The target was the cell shape determination protein CcmA from Silvanigrellales.

Target sequence: MPFSLLGSQTFFQGKVILKGEARLAGHIEGTIISEDVLIIEESALIKGEIHGIVVEVSGVFEGNLHAAELLRLTPTARVEGDIAAYKLVVEEGAKLLGKLSSLDPPRHLKDDITLTVVS

Starting nanobody (both chains numbered sequentially): QWQLVESGGGLVQAGGSLRLSCTASGFTISDYVTGWYRQTAGNEREWVAFIGRRGTTIYADSVKGRFTISRDNAKNTVYLQMNSLKPEDTAVYYCAARDVRGILEGDGYRYWGQGTPVTVSS

Predicted complex (target, then binder):
């Protein structure tokens, strides 16, 4: 992870490429590209864009979020903006405001993306 | 050719255990975010568990505490250990590996296995 859990005092602005698994707890504005599992902790405030594979959100996100496999919003999550995910899991208590889009697989695959919103 | 092959499915009594295997050929499975989905007749695929490239695991609430995902890099294989099985765990289980290539360009590519059926009887 690029920052410590004292990250509630941390502010970063720019583009972050996370090659491995990461847990983010601070304030980030800009673009986050995650090539693995990304955990956005309860204390985090993220504004801008997230492009990831498996993303779990417990904190605050504003902007555009693309999760190629799974976006999971835990009960403390507060998400506003445009979301694209293959599977979206919204746990009771999470808040989601904005536009949802499906991420479809190529046509030669048997499976279709399913978005289920429960708030 | 690049593929994922699941094995280990079968018939088991409630309370029993099974271990599913997903072996990759043509690529190194630890370079991918890998996981399991399951599907019952007439329904959409349901996420079960994922393992990150460095070993972080995430589980659906319905299986947490009963299922364990793991990886053996030497065998190029991901496992799903399923304990305390219930009739509602009956499904075809699919392995998936998600390629990180093209993530900046939008949707990436996903490899699927052919599925392995699991039946849990009362």
């Amino acid at each position: 992870m690029p920052f410590s859990l004292l990250g509630s005092q941390t502010f970063f602005q720019g583009k972050v490429i996370l090659k491995g698994e990461a847990r983010l707890a601070g304030h980030i504005e800009g673009t986050i590209i995650s090539e693995d599992v990304l955990i956005i902790e309860e204390s985090a405030l993220i504004k801008g864009e997230i492009h990831g594979i498996v993303v779990e959100v417990s904190g605050v996100f504003e902007g555009n979020l693309h999760a190629a496999e799974l976006l999971r919003l835990t009960p403390t999550a507060r998400v506003e903006g445009d979301i694209a995910a293959y599977k979206l899991v919204v746990e009771e208590g999470a808040k989601l405001l904005g536009k949802l889009s499906s991420l479809d697989p190529p046509r030669h695959l048997k499976d279709d993306i399913t978005l289920t919103v429960v708030s | 050719q690049w593929q994922l092959v699941e094995s280990g499915g079968g018939l088991v009594q409630a309370g029993g255990s099974l271990r599913l295997s997903c072996t990759a050929s043509g690529f190194t499975i630890s370079d991918y975010v890998t996981g399991w989905y399951r599907q019952t007749a007439g329904n959409e695929r349901e996420w079960v568990a994922f393992i990150g490239r460095r070993g972080t695991t995430i589980y659906a609430d319905s299986v947490k505490g009963r299922f364990t995902i793991s990886r053996d890099n030497a065998k190029n294989t991901v496992y799903l250990q399923m304990n305390s099985l219930k009739p509602e765990d009956t499904a075809v289980y699919y392995c998936a590996a998600r390629d990180v290539r093209g993530i900046l360009e939008g949707d990436g590519y996903r490899y699927w296995g052919q599925g392995t059926p699991v039946t849990v009887s009362s």

All structures and binding outcomes described here were computed rather than measured.

With arginine in place of both Phe50 and Gly55 in CDR2, the nanobody's predicted grip loosened greatly. Phe50 had rested on target Val54, Glu69 and Leu70, and the Gly55 backbone had hydrogen-bonded to target Glu21. The mutant could not be placed reliably, perhaps partly because a charged side chain suited the valine and leucine poorly.

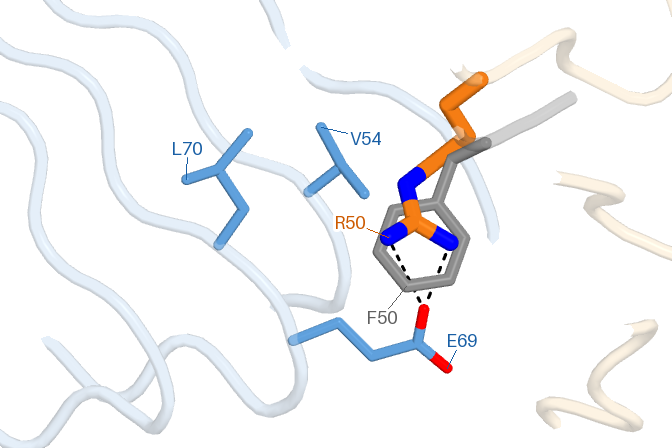
Arginine in place of Phe50 beside target Val54, Glu69 and Leu70, with the old side chain gray, the new orange and target residues blue. Here and below, any dashes link polar atoms that lie close in one sampled model; the text goes by what most predictions agree on, which may be fewer bonds.

With methionine in place of Thr34, serine in place of Thr56 and glycine in place of Asp107, the modelled interface was about equal to that of the starting design, which remained the current lead. Serine retained a hydroxyl and a hydrogen bond to target Glu21, although the backbone bond was lost. Binder positions 34 and 107 made no steady contact before or after.

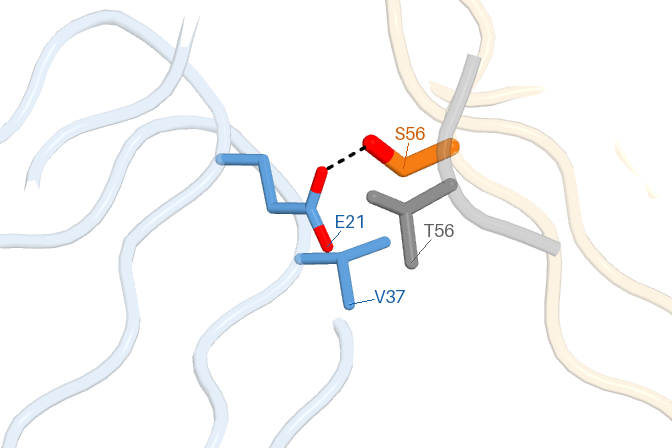
Serine in place of Thr56, with target Glu21 and Val37.

The next mutant carried asparagine in place of Phe50, leucine in place of Ile58 and phenylalanine in place of Arg98; predicted binding was diminished. Its placement was uncertain. The swaps removed the ring lying on target Val54 and Leu70, reshaped the side chain on target Val37 and removed a salt-bridge partner of target Glu69, so no single cause could be assigned.

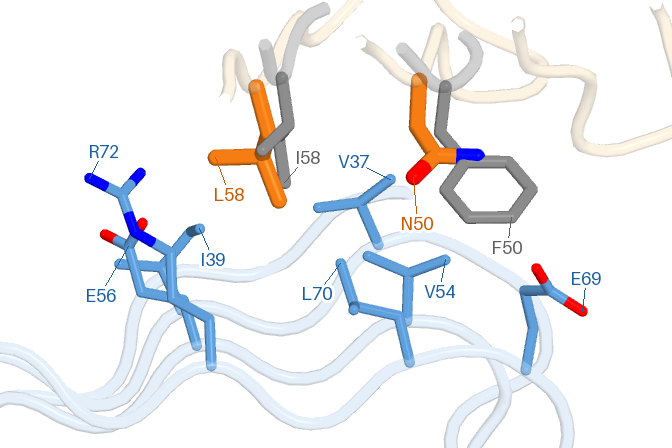
Leucine in place of Ile58 and asparagine in place of Phe50, near target Val37, Val54 and Leu70.

Alanine in place of Gly55 with leucine in place of Tyr109 loosened the computed grip. No dependable complex emerged. Tyr109 had packed against and hydrogen-bonded to target His108, while glycine may have allowed a CDR2 turn beside target Glu21 that larger residues strained.

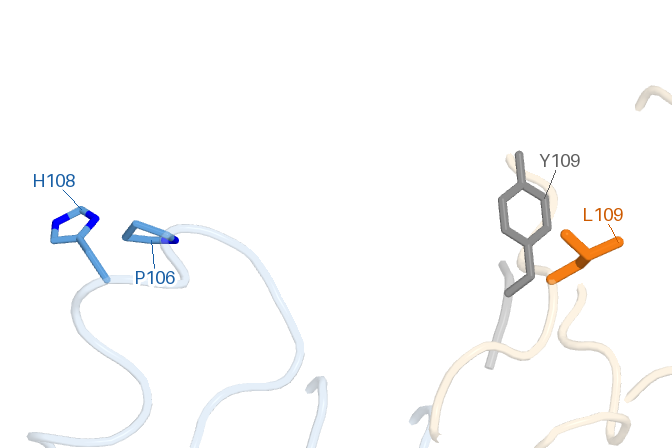
Leucine in place of Tyr109, with target Pro106 and His108.

For asparagine in place of Ile58 and leucine in place of Val100, the interface was predicted to be far worse than the current lead's. Ile58 had touched target Val37, and Val100 target Glu35 and Ile53. A polar amide and a longer side chain may have fitted these sites poorly, but no reliable structure was obtained to show it.

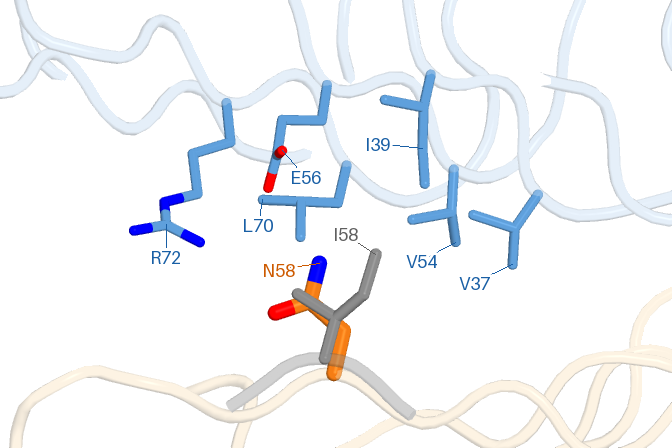
Asparagine in place of Ile58, near target Val37, Ile39 and Val54.

Another mutant had valine in place of Ile58, methionine in place of Arg98 and leucine in place of Asp99; expected binding was greatly diminished. Its position on the target was unresolved. Asp99 had made no steady contact, but valine offered target Val37 less surface, and neutral methionine could not replace the salt bridge to target Glu69.

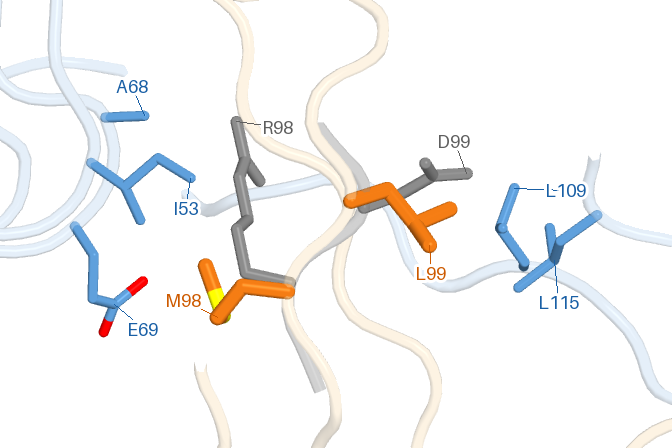
Methionine in place of Arg98 and leucine in place of Asp99, near target Ile53, Ala68 and Glu69.

With tyrosine in place of Ile103 and glutamate in place of Arg110, the predicted grip loosened sharply. Ile103 had lain on target Gly52 and Ile53, while Arg110 had bonded to the target's Ala68 backbone and paired with its Glu69. The new arrangement was uncertain, but the charge reversal plausibly turned attraction into repulsion.

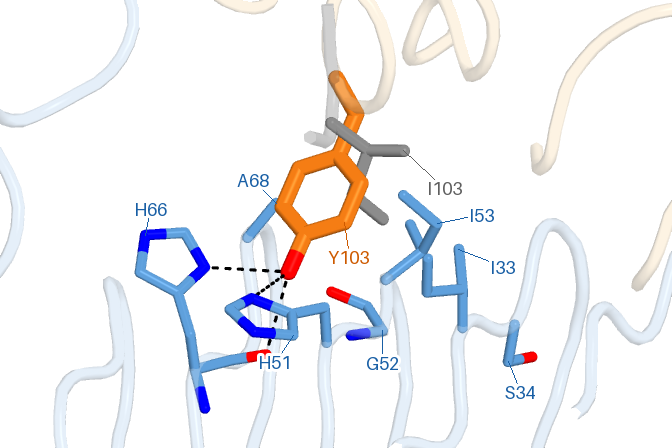
Tyrosine in place of Ile103, near target His51, Gly52 and Ile53.

Phenylalanine in place of Arg54 with proline in place of Ile103 gave a better modelled interface, and this mutant became the current lead. Phe54 kept the backbone bond and packing with target Glu21 and also reached target Gly20, where a flat ring could cover exposed backbone. Pro103 made no steady contact in this model, though it may have stiffened CDR3. Neither swap was tested alone.

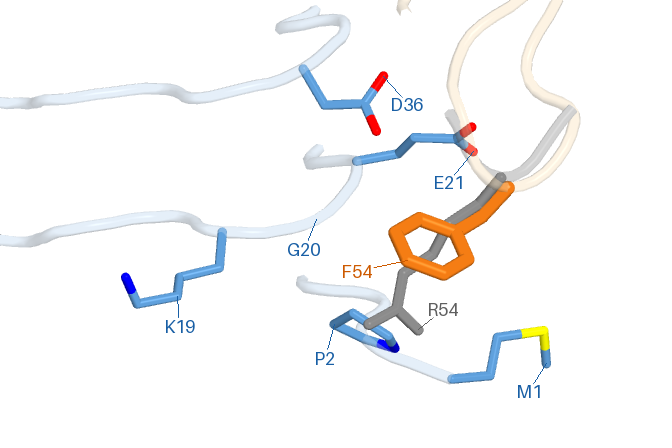
Phenylalanine in place of Arg54, near target Pro2, Gly20 and Glu21.

In the mutant with isoleucine in place of Val33 and leucine in place of Ile58, predicted binding was enhanced. The binder shifted, and its larger Ile33 reached target Ile53 and Val54 as well as Asp36, perhaps filling the hydrophobic patch more fully. Binder position 58 moved from target Val54 to Val37, and CDR3 gained contacts with target Ala68, Leu109 and Ile113. Both swaps were carried forward.

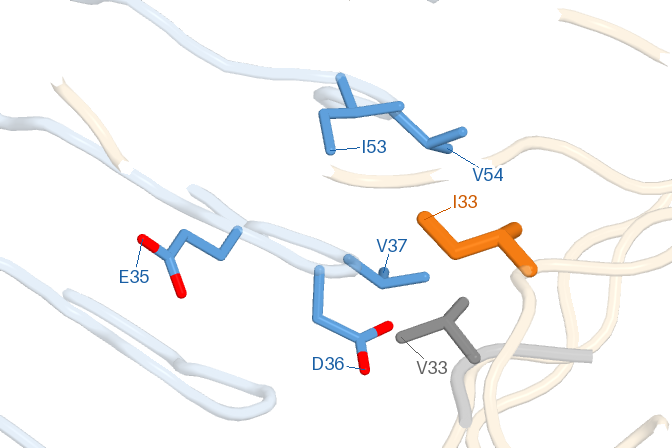
Isoleucine in place of Val33, near target Asp36, Ile53 and Val54.

Phenylalanine in place of Gly55 with asparagine in place of Arg98 greatly loosened the computed grip. Phe55 kept the backbone bond to target Glu21. Asn98 still touched target Glu69, but exchanged the salt bridge for a hydrogen bond and no longer reached target Ile53 or Ala68, suggesting that arginine's length and charge both mattered.

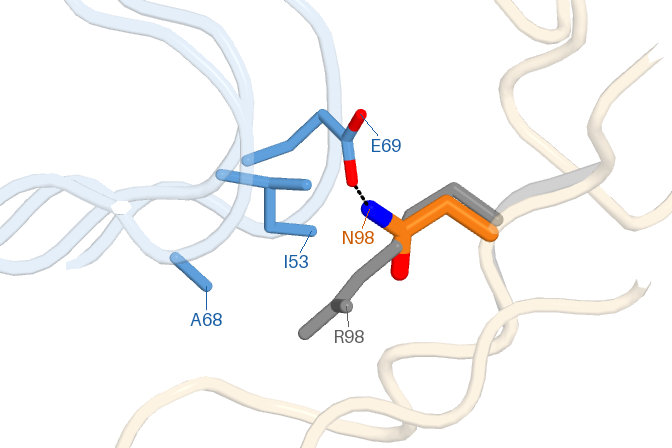
Asparagine in place of Arg98, with target Ile53, Ala68 and Glu69.

With methionine in place of Thr34 and lysine in place of Tyr109, the predicted interface roughly equalled that of the current lead, which was retained. Neither new residue held a steady contact, and the tyrosine's packing on target Leu109 disappeared. Gains at target Glu21 and Ile39 may have offset this and other losses at target Gly20, Glu35 and Tyr86.

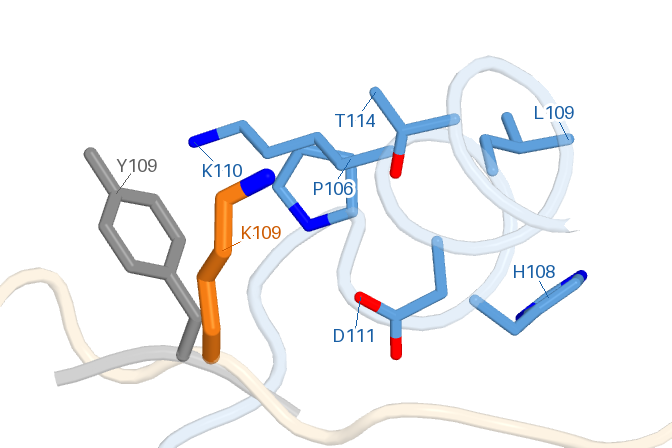
Lysine in place of Tyr109, near target His108, Leu109 and Asp111.

A further mutant had arginine in place of Phe54 and leucine in place of Pro103; modelled binding was diminished. Arg54 held target Glu21 but lost the ring's contacts with target Pro2 and Gly20. In the current lead Pro103 lay against target Ile17 and Ile33, whereas leucine found no steady partner, and the binder shifted.

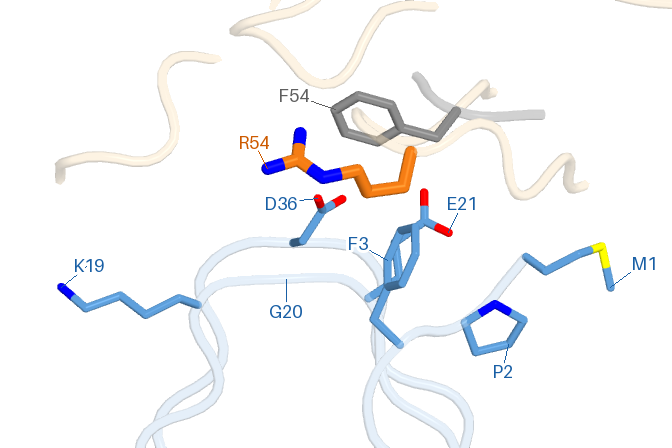
Arginine in place of Phe54, near target Pro2, Gly20 and Glu21.

With threonine in place of Ile33 and tyrosine in place of Arg53, the expected grip loosened greatly. The mutant had no trustworthy placement. Arg53 had formed a salt bridge with target Asp36 and hydrogen bonds to the target's Lys19 and Glu35 backbones, a network tyrosine was unlikely to reproduce. Threonine also offered less nonpolar surface to target Ile53 and Val54.

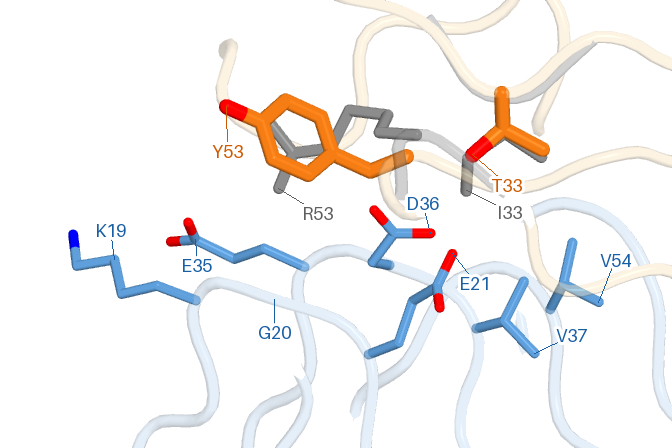
Tyrosine in place of Arg53 and threonine in place of Ile33, overlaid on the earlier design's pose, near target Lys19, Glu35, Asp36 and Val54.

Arginine in place of Gly55, glycine in place of Arg98 and phenylalanine in place of Tyr111 gave a far worse computed interface than the current lead's. No clear binding mode was found. Gly55 had bonded to target Glu21, and Tyr111 had rested on target Leu109, Ile113 and Leu115. Phenylalanine kept a ring, so the likelier costs were crowding in CDR2 and loss of the Arg98 salt bridge.

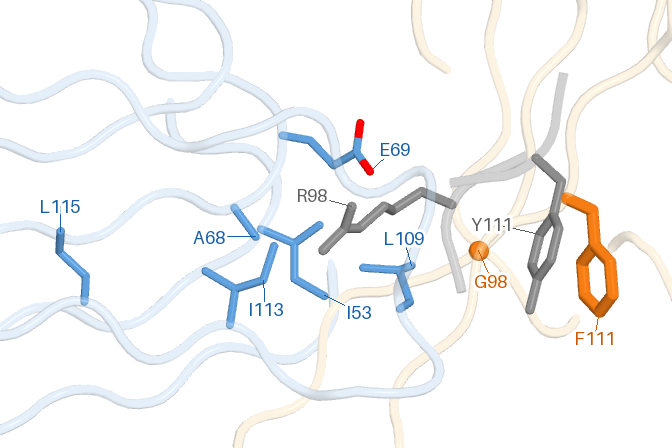
Glycine in place of Arg98 and phenylalanine in place of Tyr111, near target Ile53, Glu69 and Ile113.

In the mutant with valine in place of Ile33 and isoleucine in place of Pro103, predicted binding was diminished. The shorter valine no longer reached target Val54. The binder shifted, and its residue 103 moved from target Ile17 and Ile33 to Gly52 and Ile53. New contacts with target His51 and Tyr86 apparently did not compensate.

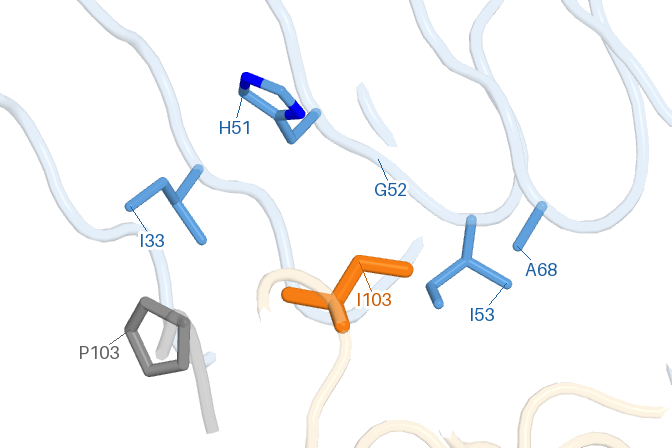
Isoleucine in place of Pro103, with the old binder overlaid on the new pose, near target Ile33, Gly52 and Ile53.

Arginine in place of Phe54, proline in place of Arg101 and isoleucine in place of Pro103 loosened the modelled grip. Pro101 settled on target Ile53, whereas Arg101 had only grazed target Glu35. However, Arg54 again missed target Pro2 and Gly20, and Ile103 merely brushed target Lys19 and Glu35, so the lost packing probably outweighed the gain.

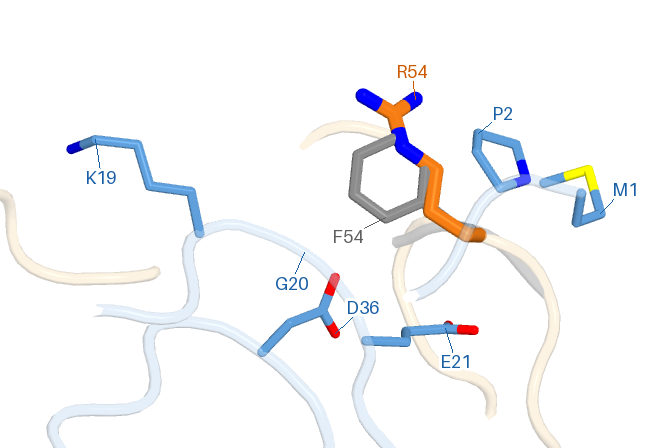
Arginine in place of Phe54, beside target Pro2, Lys19, Gly20 and Glu21.

With methionine in place of Thr34, threonine in place of Glu105 and lysine in place of Tyr109, the predicted interface was better than the current lead's, and all three swaps were kept. The Met34 and Lys109 pair had been neutral on the same lead, which pointed to Thr105, at least in their company. None of the three touched the target steadily, so direct contacts did not explain the gain. The binder shifted, adding contacts with target Glu21, Ile39 and Glu91 and losing others with target Ala68, Tyr86 and Ile113. Removing a negative charge may have helped against this acidic site.

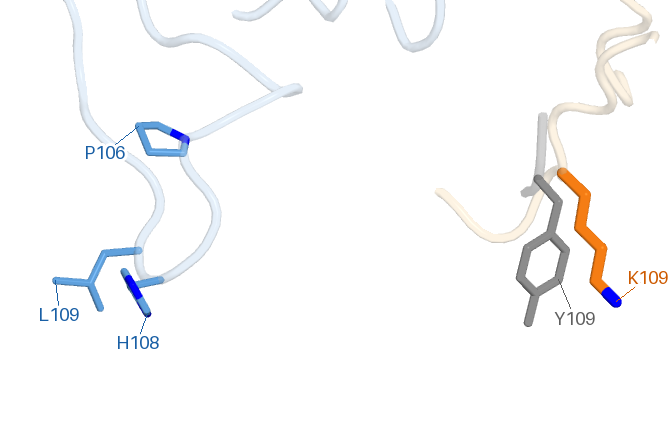
Lysine in place of Tyr109, with target Pro106, His108 and Leu109.

This mutant was the best overall and was predicted to bind far better than the starting design: QWQLVESGGGLVQAGGSLRLSCTASGFTISDYIMGWYRQTAGNEREWVAFIGRFGTTLYADSVKGRFTISRDNAKNTVYLQMNSLKPEDTAVYYCAARDVRGPLTGDGKRYWGQGTPVTVSS

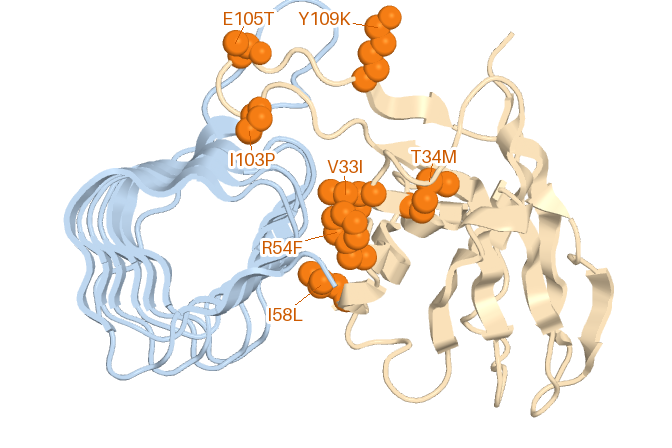
The final complex, with the target pale blue, the binder pale orange and side chains that differ from the start as orange spheres.

Overall, the predictions favored arginines facing the target's acidic loops: binder Arg53 at target Asp36, and binder Arg98 and Arg110 at target Glu69. They also favored nonpolar side chains, with binder Ile33, Trp47, Phe50 and Leu58 covering target Ile39, Ile53, Val54, Leu70 and Val89. Around target Glu21, the preferred CDR2 had an aromatic ring at 54, glycine at 55 and a small hydroxyl residue at 56, while the preferred CDR3 had proline at 103 and neutral threonine at 105. Swaps to avoid were those that replaced the three arginines, enlarged Gly55 or put polar residues at binder positions 33, 50 or 58, although each was tested only alongside other swaps.